The target is pyrimidine/purine nucleoside phosphorylase from Polynucleobacter necessarius.

Target sequence: MPNGVRKSVGVVLSSTLRFDISTKEIMEVVDGTAFVSIKGAPEQECNAGQSWEVEKGGYFIIRAEQPLHYVCRFE

Starting antibody Fv, numbered sequentially along each chain: VH: EVQLVESGGGLVQPGGSLRLSCAASGFTLDDVQLHWVRQAPGQGLEWVAYILTAFGITSYADSVKGRFTISADTSKNTAYLQMNSLRAEDTAVYYCAREEGWMTEDGQPEIKVYWGQGTLVTVSS VL: DIQMTQSPSSLSASVGDRVTITCRASQSIYSSVAWYQQKPGKAPKLLIYSHTKLYSGVPSRFSGSRSGTDFTLTISSLQPEDFATYYCQQKSLKLQQYTFGQGTKVEIK

Backbone model:
């Protein structure tokens, strides 16, 4: 995952977690599957290599049935 | 503050129905994980059902599947447990509980769990 | 379906004792385990979540651990306020099930 911007990496265990966004973020699944609801929208399935974007001040909720790994880029 | 208040319990005959309410305050039901958990007199805790409102997902324990329905009405900020075909073994204190999980800025998953005080359901002739 | 077999069902202990309570899950994998404390007439209180994480405000004498499908709650030095019933709870979004163990009553000796 090349880029010259800030990145963070993480692991979500089998759980449901809310992410509140203070800076525009691009989230990408590295391994596993995320079921994502962005600001109350219907869930979307994101598999490895797929991503979603959330504006400053937004939020999303991830549902993970199995552990997943992600990378977050900040713009 | 976040609060949950259960209501609708009471005495009912076998085969009857009751609808329990869980009124929420301090948060909305739009994007929550909410549970019903029961405890028969002198017995342990038994999970009954959950609803993940953000995902439109519900699930039930085998002991109540087909008889109980969990739902949420966001306009009234209230969750419900519709209980049909009640049996003596359904006699219990029914709690609603809210679980909130989030990822901190430090990359640590945290949770907060809130419980109501319970409402008693008695199923007896 | 996942079952949680909790042991012992009860134990007697003195203030200052190290107490260990075990839960065994009937299936491995992709589960999160929590531990609750309950006193008579009150709603349960969360102690440990995600197997080993201490809930906010819970004293550090409580700890959780995992070995395969065996999960353990430990109280390193039992205090008078710790006499209660303890429950493990398995959480699985994949199986869409949340299951409690049958409980362990910790009594004063």
């Amino acid at each position: 995952m090349p880029n010259g911007v800030r990145k963070s990496v993480g692991v979500v265990l089998s759980s449901t977690l809310r992410f509140d966004i203070s800076t525009k973020e691009i989230m990408e699944v590295v391994d596993g599957t995320a079921f994502v609801s962005i600001k109350g929208a219907p869930e979307q399935e994101c598999n490895a290599g797929q991503s979603w974007e959330v504006e400053k001040g937004g939020y999303f909720i991830i549902r993970a049935e199995q552990p997943l790994h992600y990378v977050c880029r900040f713009e | 503050e976040v609060q949950l208040v259960e209501s609708g319990g009471g005495l009912v005959q076998p085969g009857g129905s009751l609808r329990l309410s869980c009124a929420a305050s301090g948060f909305t039901l739009d994007d929550v994980q909410l549970h019903w958990v029961r405890q028969a007199p002198g017995q342990g805790l038994e999970w009954v059902a959950y609803i993940l409102t953000a995902f439109g997902i519900t699930s039930y324990a085998d002991s109540v599947k087909g008889r109980f329905t969990i739902s949420a009405d966001t306009s009234k900020n209230t969750a419900y447990l519709q209980m049909n075909s009640l049996r003596a073994e359904d006699t219990a204190v029914y709690y609603c509980a809210r679980e909130e999980g989030w990822m901190t800025e430090d990359g640590q998953p945290e949770i907060k769990v809130y419980w109501g005080q319970g409402t008693l359901v008695t199923v007896s002739s | 379906d996942i079952q949680m077999t909790q042991s012992p069902s009860s134990l007697s202990a003195s203030v200052g004792d190290r107490v260990t309570i075990t839960c065994r899950a009937s299936q491995s994998i992709y589960s999160s385990v929590a531990w609750y404390q309950q006193k008579p007439g009150k709603a349960p209180k969360l102690l440990i979540y995600s197997h080993t994480k201490l809930y906010s405000g819970v004293p550090s004498r409580f700890s959780g651990s995992r070995s395969g499908t065996d999960f353990t709650l430990t109280i390193s030095s039992l205090q008078p306020e710790d006499f209660a019933t303890y429950y493990c709870q398995q959480k699985s979004l994949k199986l869409q099930q949340y299951t409690f163990g049958q409980g362990t009553k910790v009594e004063i000796k």

Every structure here is predicted, and every effect on binding comes from a computed interface score rather than an experiment.

What happens with heavy-chain F55->W plus light-chain Y30->Q and S32->H?

The variant scores below the starting design and is dropped. Originally, heavy-chain F55 rests against target S37, E43, I61 and R63, while light-chain Y30 lies on target Q66 and P67, and light-chain S32 grazes target S14. The variant cannot be placed reliably, so its contacts are unknown.

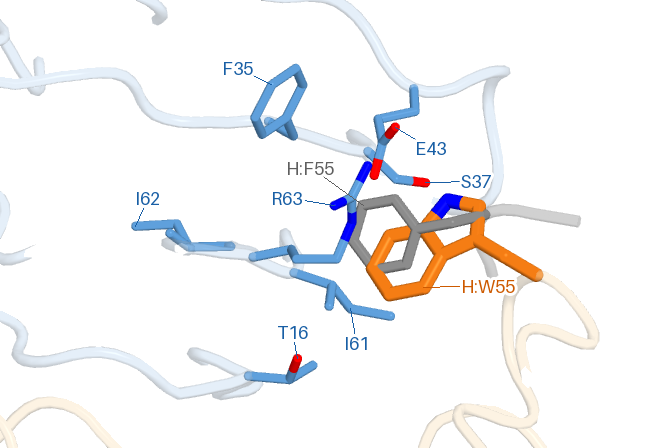
Heavy-chain F55->W near target S37, E43, I61 and R63, with the old side chain gray, the new one orange and target residues blue. The close-ups each come from a single predicted structure, whose polar contacts are dashed; the text follows the consensus of the predictions, so the two can differ.

How do heavy-chain A54->S and G101->I fare?

They are predicted to be very damaging. A54 had only marginal contact, but G101 formed a backbone-to-backbone hydrogen bond with target R18. A branched isoleucine might obstruct that close approach, though there is no trustworthy pose to check.

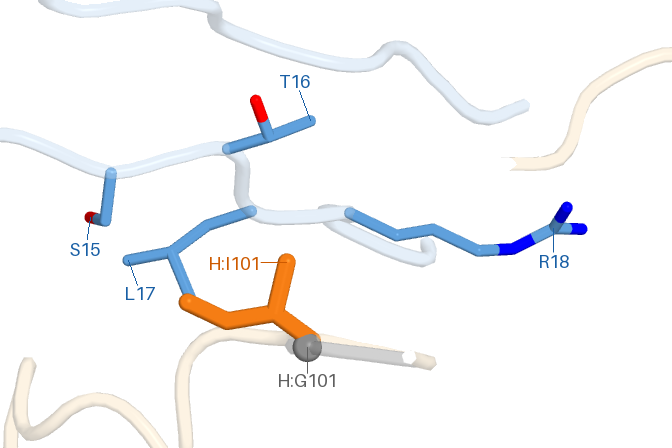
Heavy-chain G101->I, laid onto the earlier pose, beside target S15 through R18.

What about heavy-chain T53->P with P109->E?

The pair is predicted to be tolerated, scoring about the same, and is not kept. P109 simply leaned on target L17, whereas glutamate also reaches target L13, hydrogen-bonding to its backbone and to target S15. Position 53 makes no lasting contact either way. The contacts do not explain why the added bonds bring no gain.

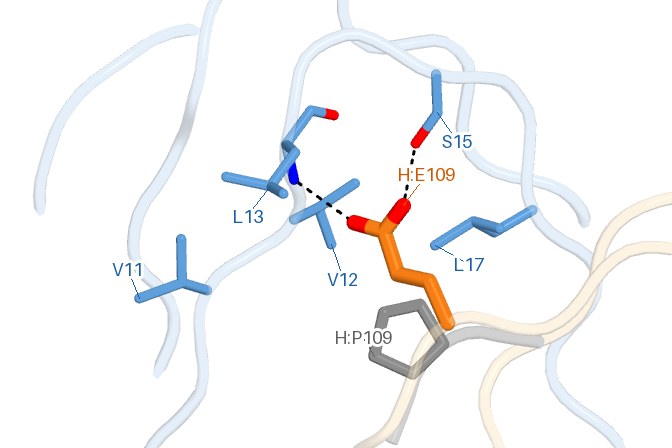
Heavy-chain P109->E among target L13, S15 and L17.

What follows from heavy-chain I57->W and light-chain K94->N?

The predicted effect is strongly negative. Heavy-chain I57 sat against target R63, and light-chain K94 against target E65. Tryptophan may be too bulky, and asparagine removes a positive charge beside an acidic residue, but no dependable pose supports either explanation.

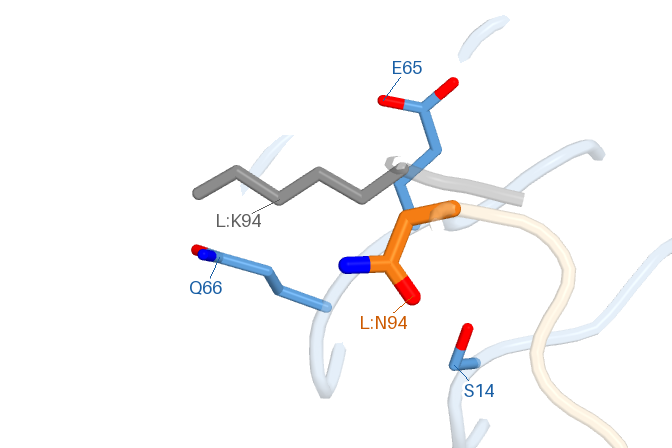
Light-chain K94->N near target S14, E65 and Q66.

How does a variant with heavy-chain D31->E and P109->E plus light-chain L93->N compare?

It is far superior by the score and becomes the current lead. Heavy-chain E31 retains aspartate's contacts with target Y59 and I61, and its longer side chain adds a salt bridge to target R18 and a hydrogen bond to the target G40 backbone. Heavy-chain E109 again bonds to target L13 and S15.

Where leucine merely lay against target S15, light-chain N93 hydrogen-bonds to target T16 and the backbone of S15 and A64. An amide both donates and accepts hydrogen bonds, which plausibly suits exposed backbone. No single mutation can be given the credit.

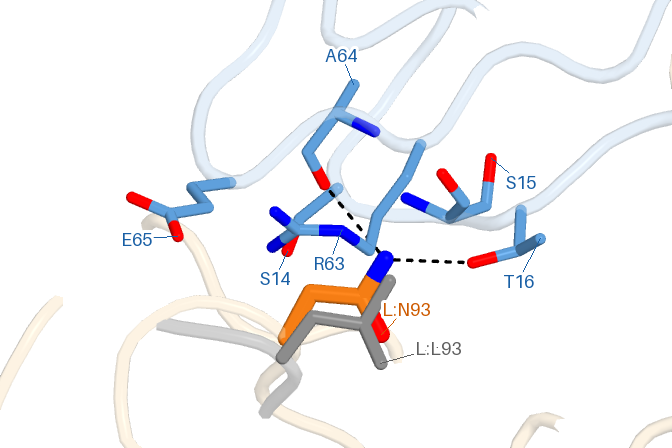
Light-chain L93->N among target S15, T16, A64 and E65.

What do light-chain S32->R and S92->Y do?

Their predicted effect is neutral, and the current lead stays. Serine 32 only brushed target S14, while arginine stretches along target L13 through S15 and bonds to the S14 backbone. Tyrosine 92 gains a hydrogen bond to target Q66. Nearby, light-chain N93 and K94 gain backbone bonds, but light-chain Y30 loses its bond to target S14, so gains and costs may cancel.

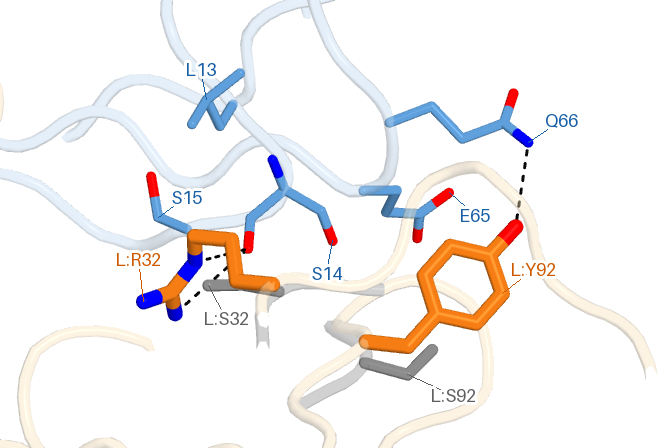
Light-chain S32->R and S92->Y with target L13, S14, S15 and Q66.

Where do heavy-chain L52->N and E100->D leave the design?

They are expected to help, and both are carried forward. Asparagine 52 replaces leucine's nonpolar contact with a hydrogen bond to target T16, plausibly a better match for a hydroxyl-bearing residue. Heavy-chain Q33 also settles against that threonine. Position 100 has no consistent target contact before or after, though an indirect contribution is possible.

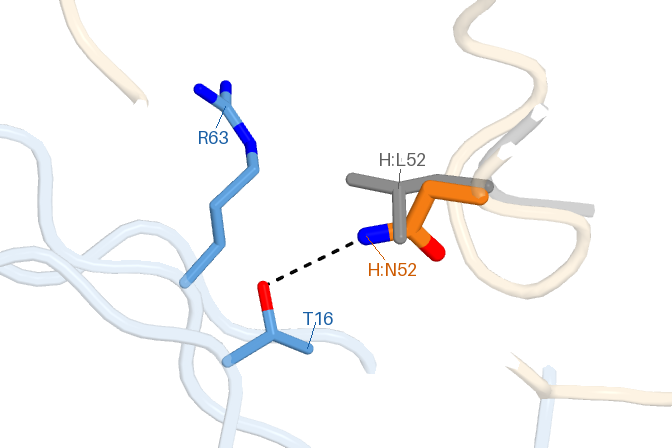
Heavy-chain L52->N beside target T16 and R63.

What comes of heavy-chain I57->A and E110->G?

The variant scores far below the current lead and has no reliable pose. Alanine removes much of the side chain that met target R63. E110 only skimmed target L17, but glycine there could loosen the CDR-H3 loop.

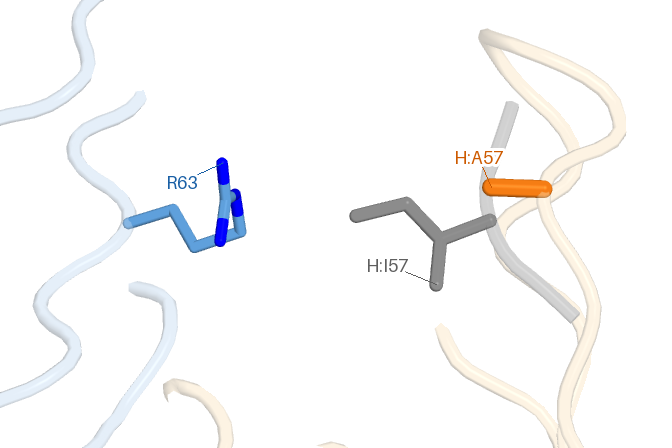
Heavy-chain I57->A, laid onto the earlier pose, beside target R63.

And heavy-chain E109->D with light-chain Y30->F?

This pair is expected to hurt badly. The antibody adopts a different pose in which both new residues hardly reach the target. Heavy-chain 109 loses target S15 and L17, and light-chain 30 loses target S14, Q66 and P67. Aspartate may be too short, although the missing tyrosine hydroxyl could also matter.

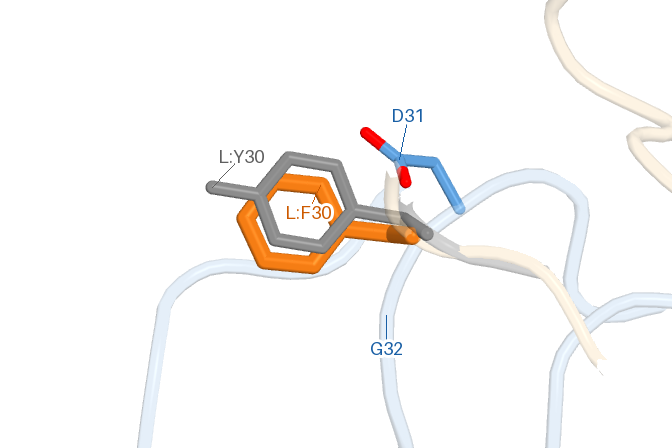
Light-chain Y30->F near target D31 and G32, with the old binder laid onto the new pose.

How does light-chain S32->R fare alongside light-chain Y55->Q?

The combination is predicted to be advantageous and becomes the current lead. Arginine again covers target L13 through S15 and bonds to the S14 backbone, now hydrogen-bonding to S15 too, while light-chain N93 loses contact with target E65. Arginine's reach seems to suit this polar stretch. Position 55 has no steady contact, but its share of the gain is not isolated.

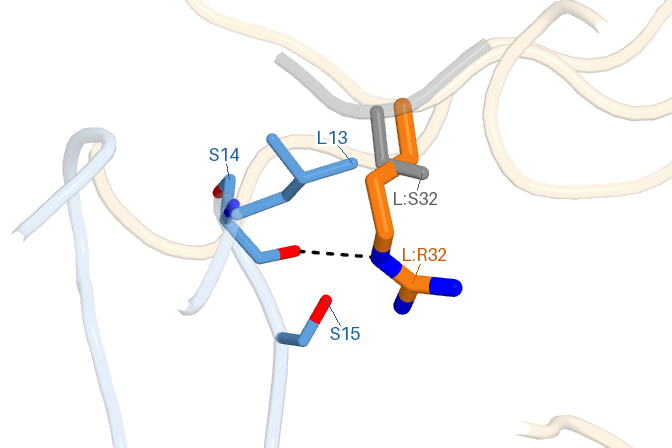
Light-chain S32->R beside target L13, S14 and S15.

What if heavy-chain E31->D and E109->P restore the original residues?

The result is far inferior by the score. D31 loses the bond to the target G40 backbone. P109 cannot reproduce glutamate's bonds to target L13 and S15, and sits on target V12 and F19 instead. The pose slips, bringing like charges together: heavy-chain R98 near target R18, and heavy-chain D100 near target D20. The glutamates may help hold the alignment.

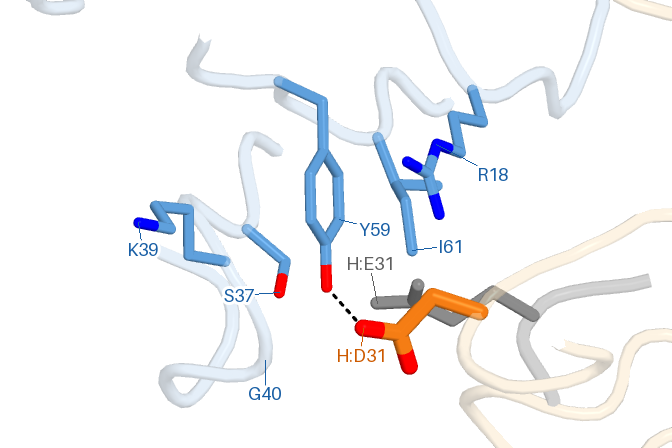
Heavy-chain E31->D among target R18, G40, Y59 and I61.

What is the effect of heavy-chain E31->D and E105->D with light-chain N93->D?

The predicted effect is negative. The shortened heavy-chain acids lose their respective hydrogen bonds to target G40 and S22. Light-chain D93 bonds to target T16 instead of the backbone of S15 and A64, perhaps because its side chain lacks a donor. Light-chain R32 also loses its bond to target S15.

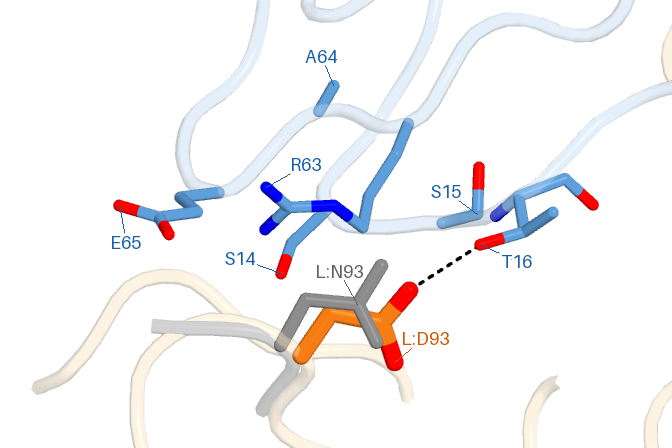
Light-chain N93->D near target S14, S15, T16 and A64.

How do heavy-chain E109->D and light-chain S50->T turn out?

They are predicted to be highly damaging, and the pose is left uncertain. Light-chain S50 scarcely met target L13, whereas heavy-chain E109 bonded to target L13 and S15. Both variants carrying D109 fall sharply, suggesting that reach matters, though neither isolates it.

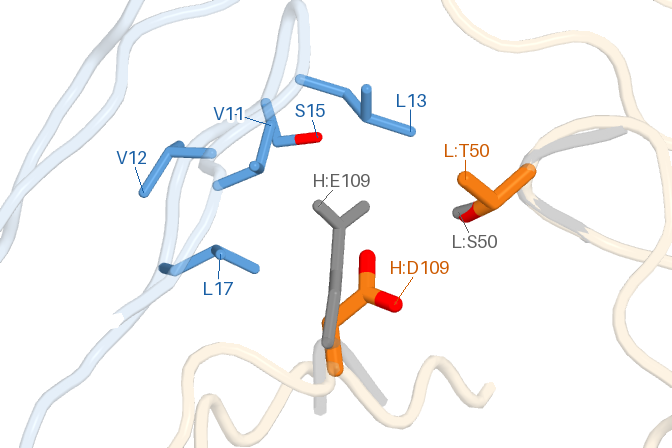
Heavy-chain E109->D and light-chain S50->T, laid onto the earlier pose, near target L13, S15 and L17.

What happens when heavy-chain W102->Y joins light-chain N93->L and K94->V?

The variant scores far below the current lead. In a shifted pose, heavy-chain 102 loses target R18, and light-chain 94 loses target E65. Light-chain L93 gives up asparagine's hydrogen bonds and only grazes target T16. Heavy-chain E109 and light-chain R32 also lose their bonds to target S15, suggesting that these contacts are interdependent.

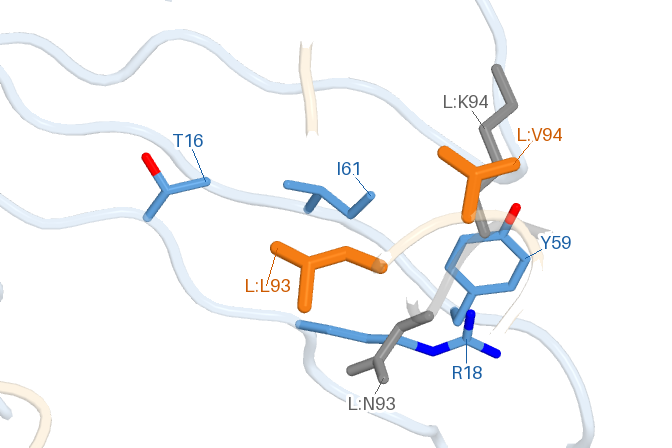
Light-chain N93->L and K94->V with target T16, R18, Y59 and I61, the old binder laid onto the new pose.

What about heavy-chain Y50->S with light-chain N93->F?

These are expected to hurt greatly. Light-chain F93 lies against target S14 and S15, but its ring cannot replace the amide's hydrogen bonds, and light-chain R32 loses its hold on target S14. Heavy-chain 50 gives up a faint contact with target T16. Extra packing by heavy-chain A54 and F55 apparently does not compensate.

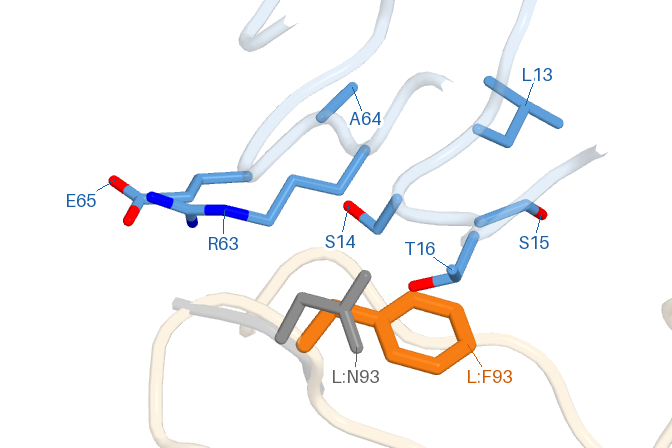
Light-chain N93->F beside target S14, S15 and A64.

How do heavy-chain I111->T and light-chain S92->Y compare with the current lead?

The variant is inferior by the score. Heavy-chain 111 loses a glancing contact with target L17, and light-chain Y92, like serine, only brushes target S14. Light-chain R32 loses its packing on target S14 and its bond to S15, so the cost may be indirect.

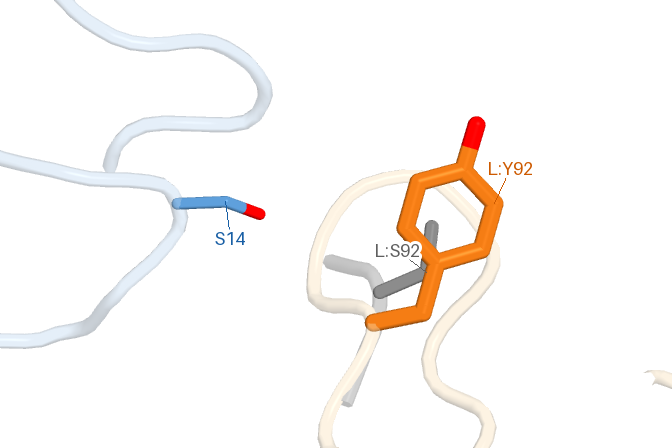
Light-chain S92->Y near target S14.

Which design scores best overall?

It carries heavy-chain D31->E, L52->N, E100->D and P109->E with light-chain S32->R, Y55->Q and L93->N. It scores far above the start, and its interface is confidently predicted.

Final sequence: VH: EVQLVESGGGLVQPGGSLRLSCAASGFTLDEVQLHWVRQAPGQGLEWVAYINTAFGITSYADSVKGRFTISADTSKNTAYLQMNSLRAEDTAVYYCAREDGWMTEDGQEEIKVYWGQGTLVTVSS VL: DIQMTQSPSSLSASVGDRVTITCRASQSIYSRVAWYQQKPGKAPKLLIYSHTKLQSGVPSRFSGSRSGTDFTLTISSLQPEDFATYYCQQKSNKLQQYTFGQGTKVEIK

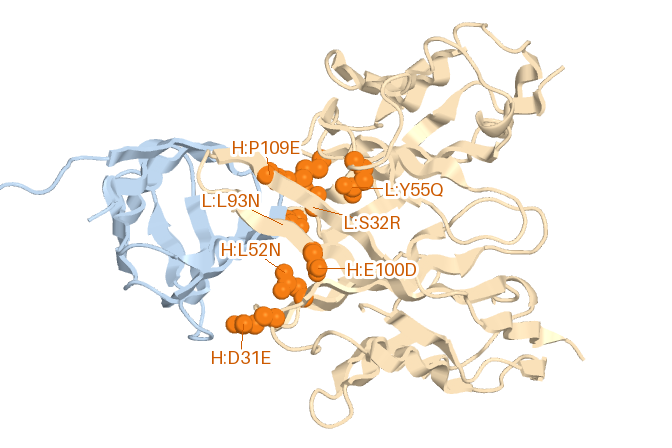
The whole final complex, with the target pale blue, the binder pale orange and side chains that differ from the start as orange spheres.

What does this target want from a binder?

The predictions favor hydrogen-bonding partners for target L13 through T16: long side chains at heavy-chain E109 and light-chain R32, and compact amides at heavy-chain N52 and light-chain N93. They also favor glutamate at heavy-chain 31, reaching target G40 and Y59.

The best design preserves the backbone pairing of heavy-chain G101 and M103 with target R18. It also keeps the packing of heavy-chain F55 and I57 around target R63, heavy-chain W102 on target R18, and light-chain Y30 and K94 along target E65 through P67.

The predictions disfavor shortening the contacting glutamates, putting hydrophobic or acidic residues at light-chain 93, adding bulk at heavy-chain 101, and greatly resizing heavy-chain I57. Because the mutations always came in groups, each positional preference remains an inference.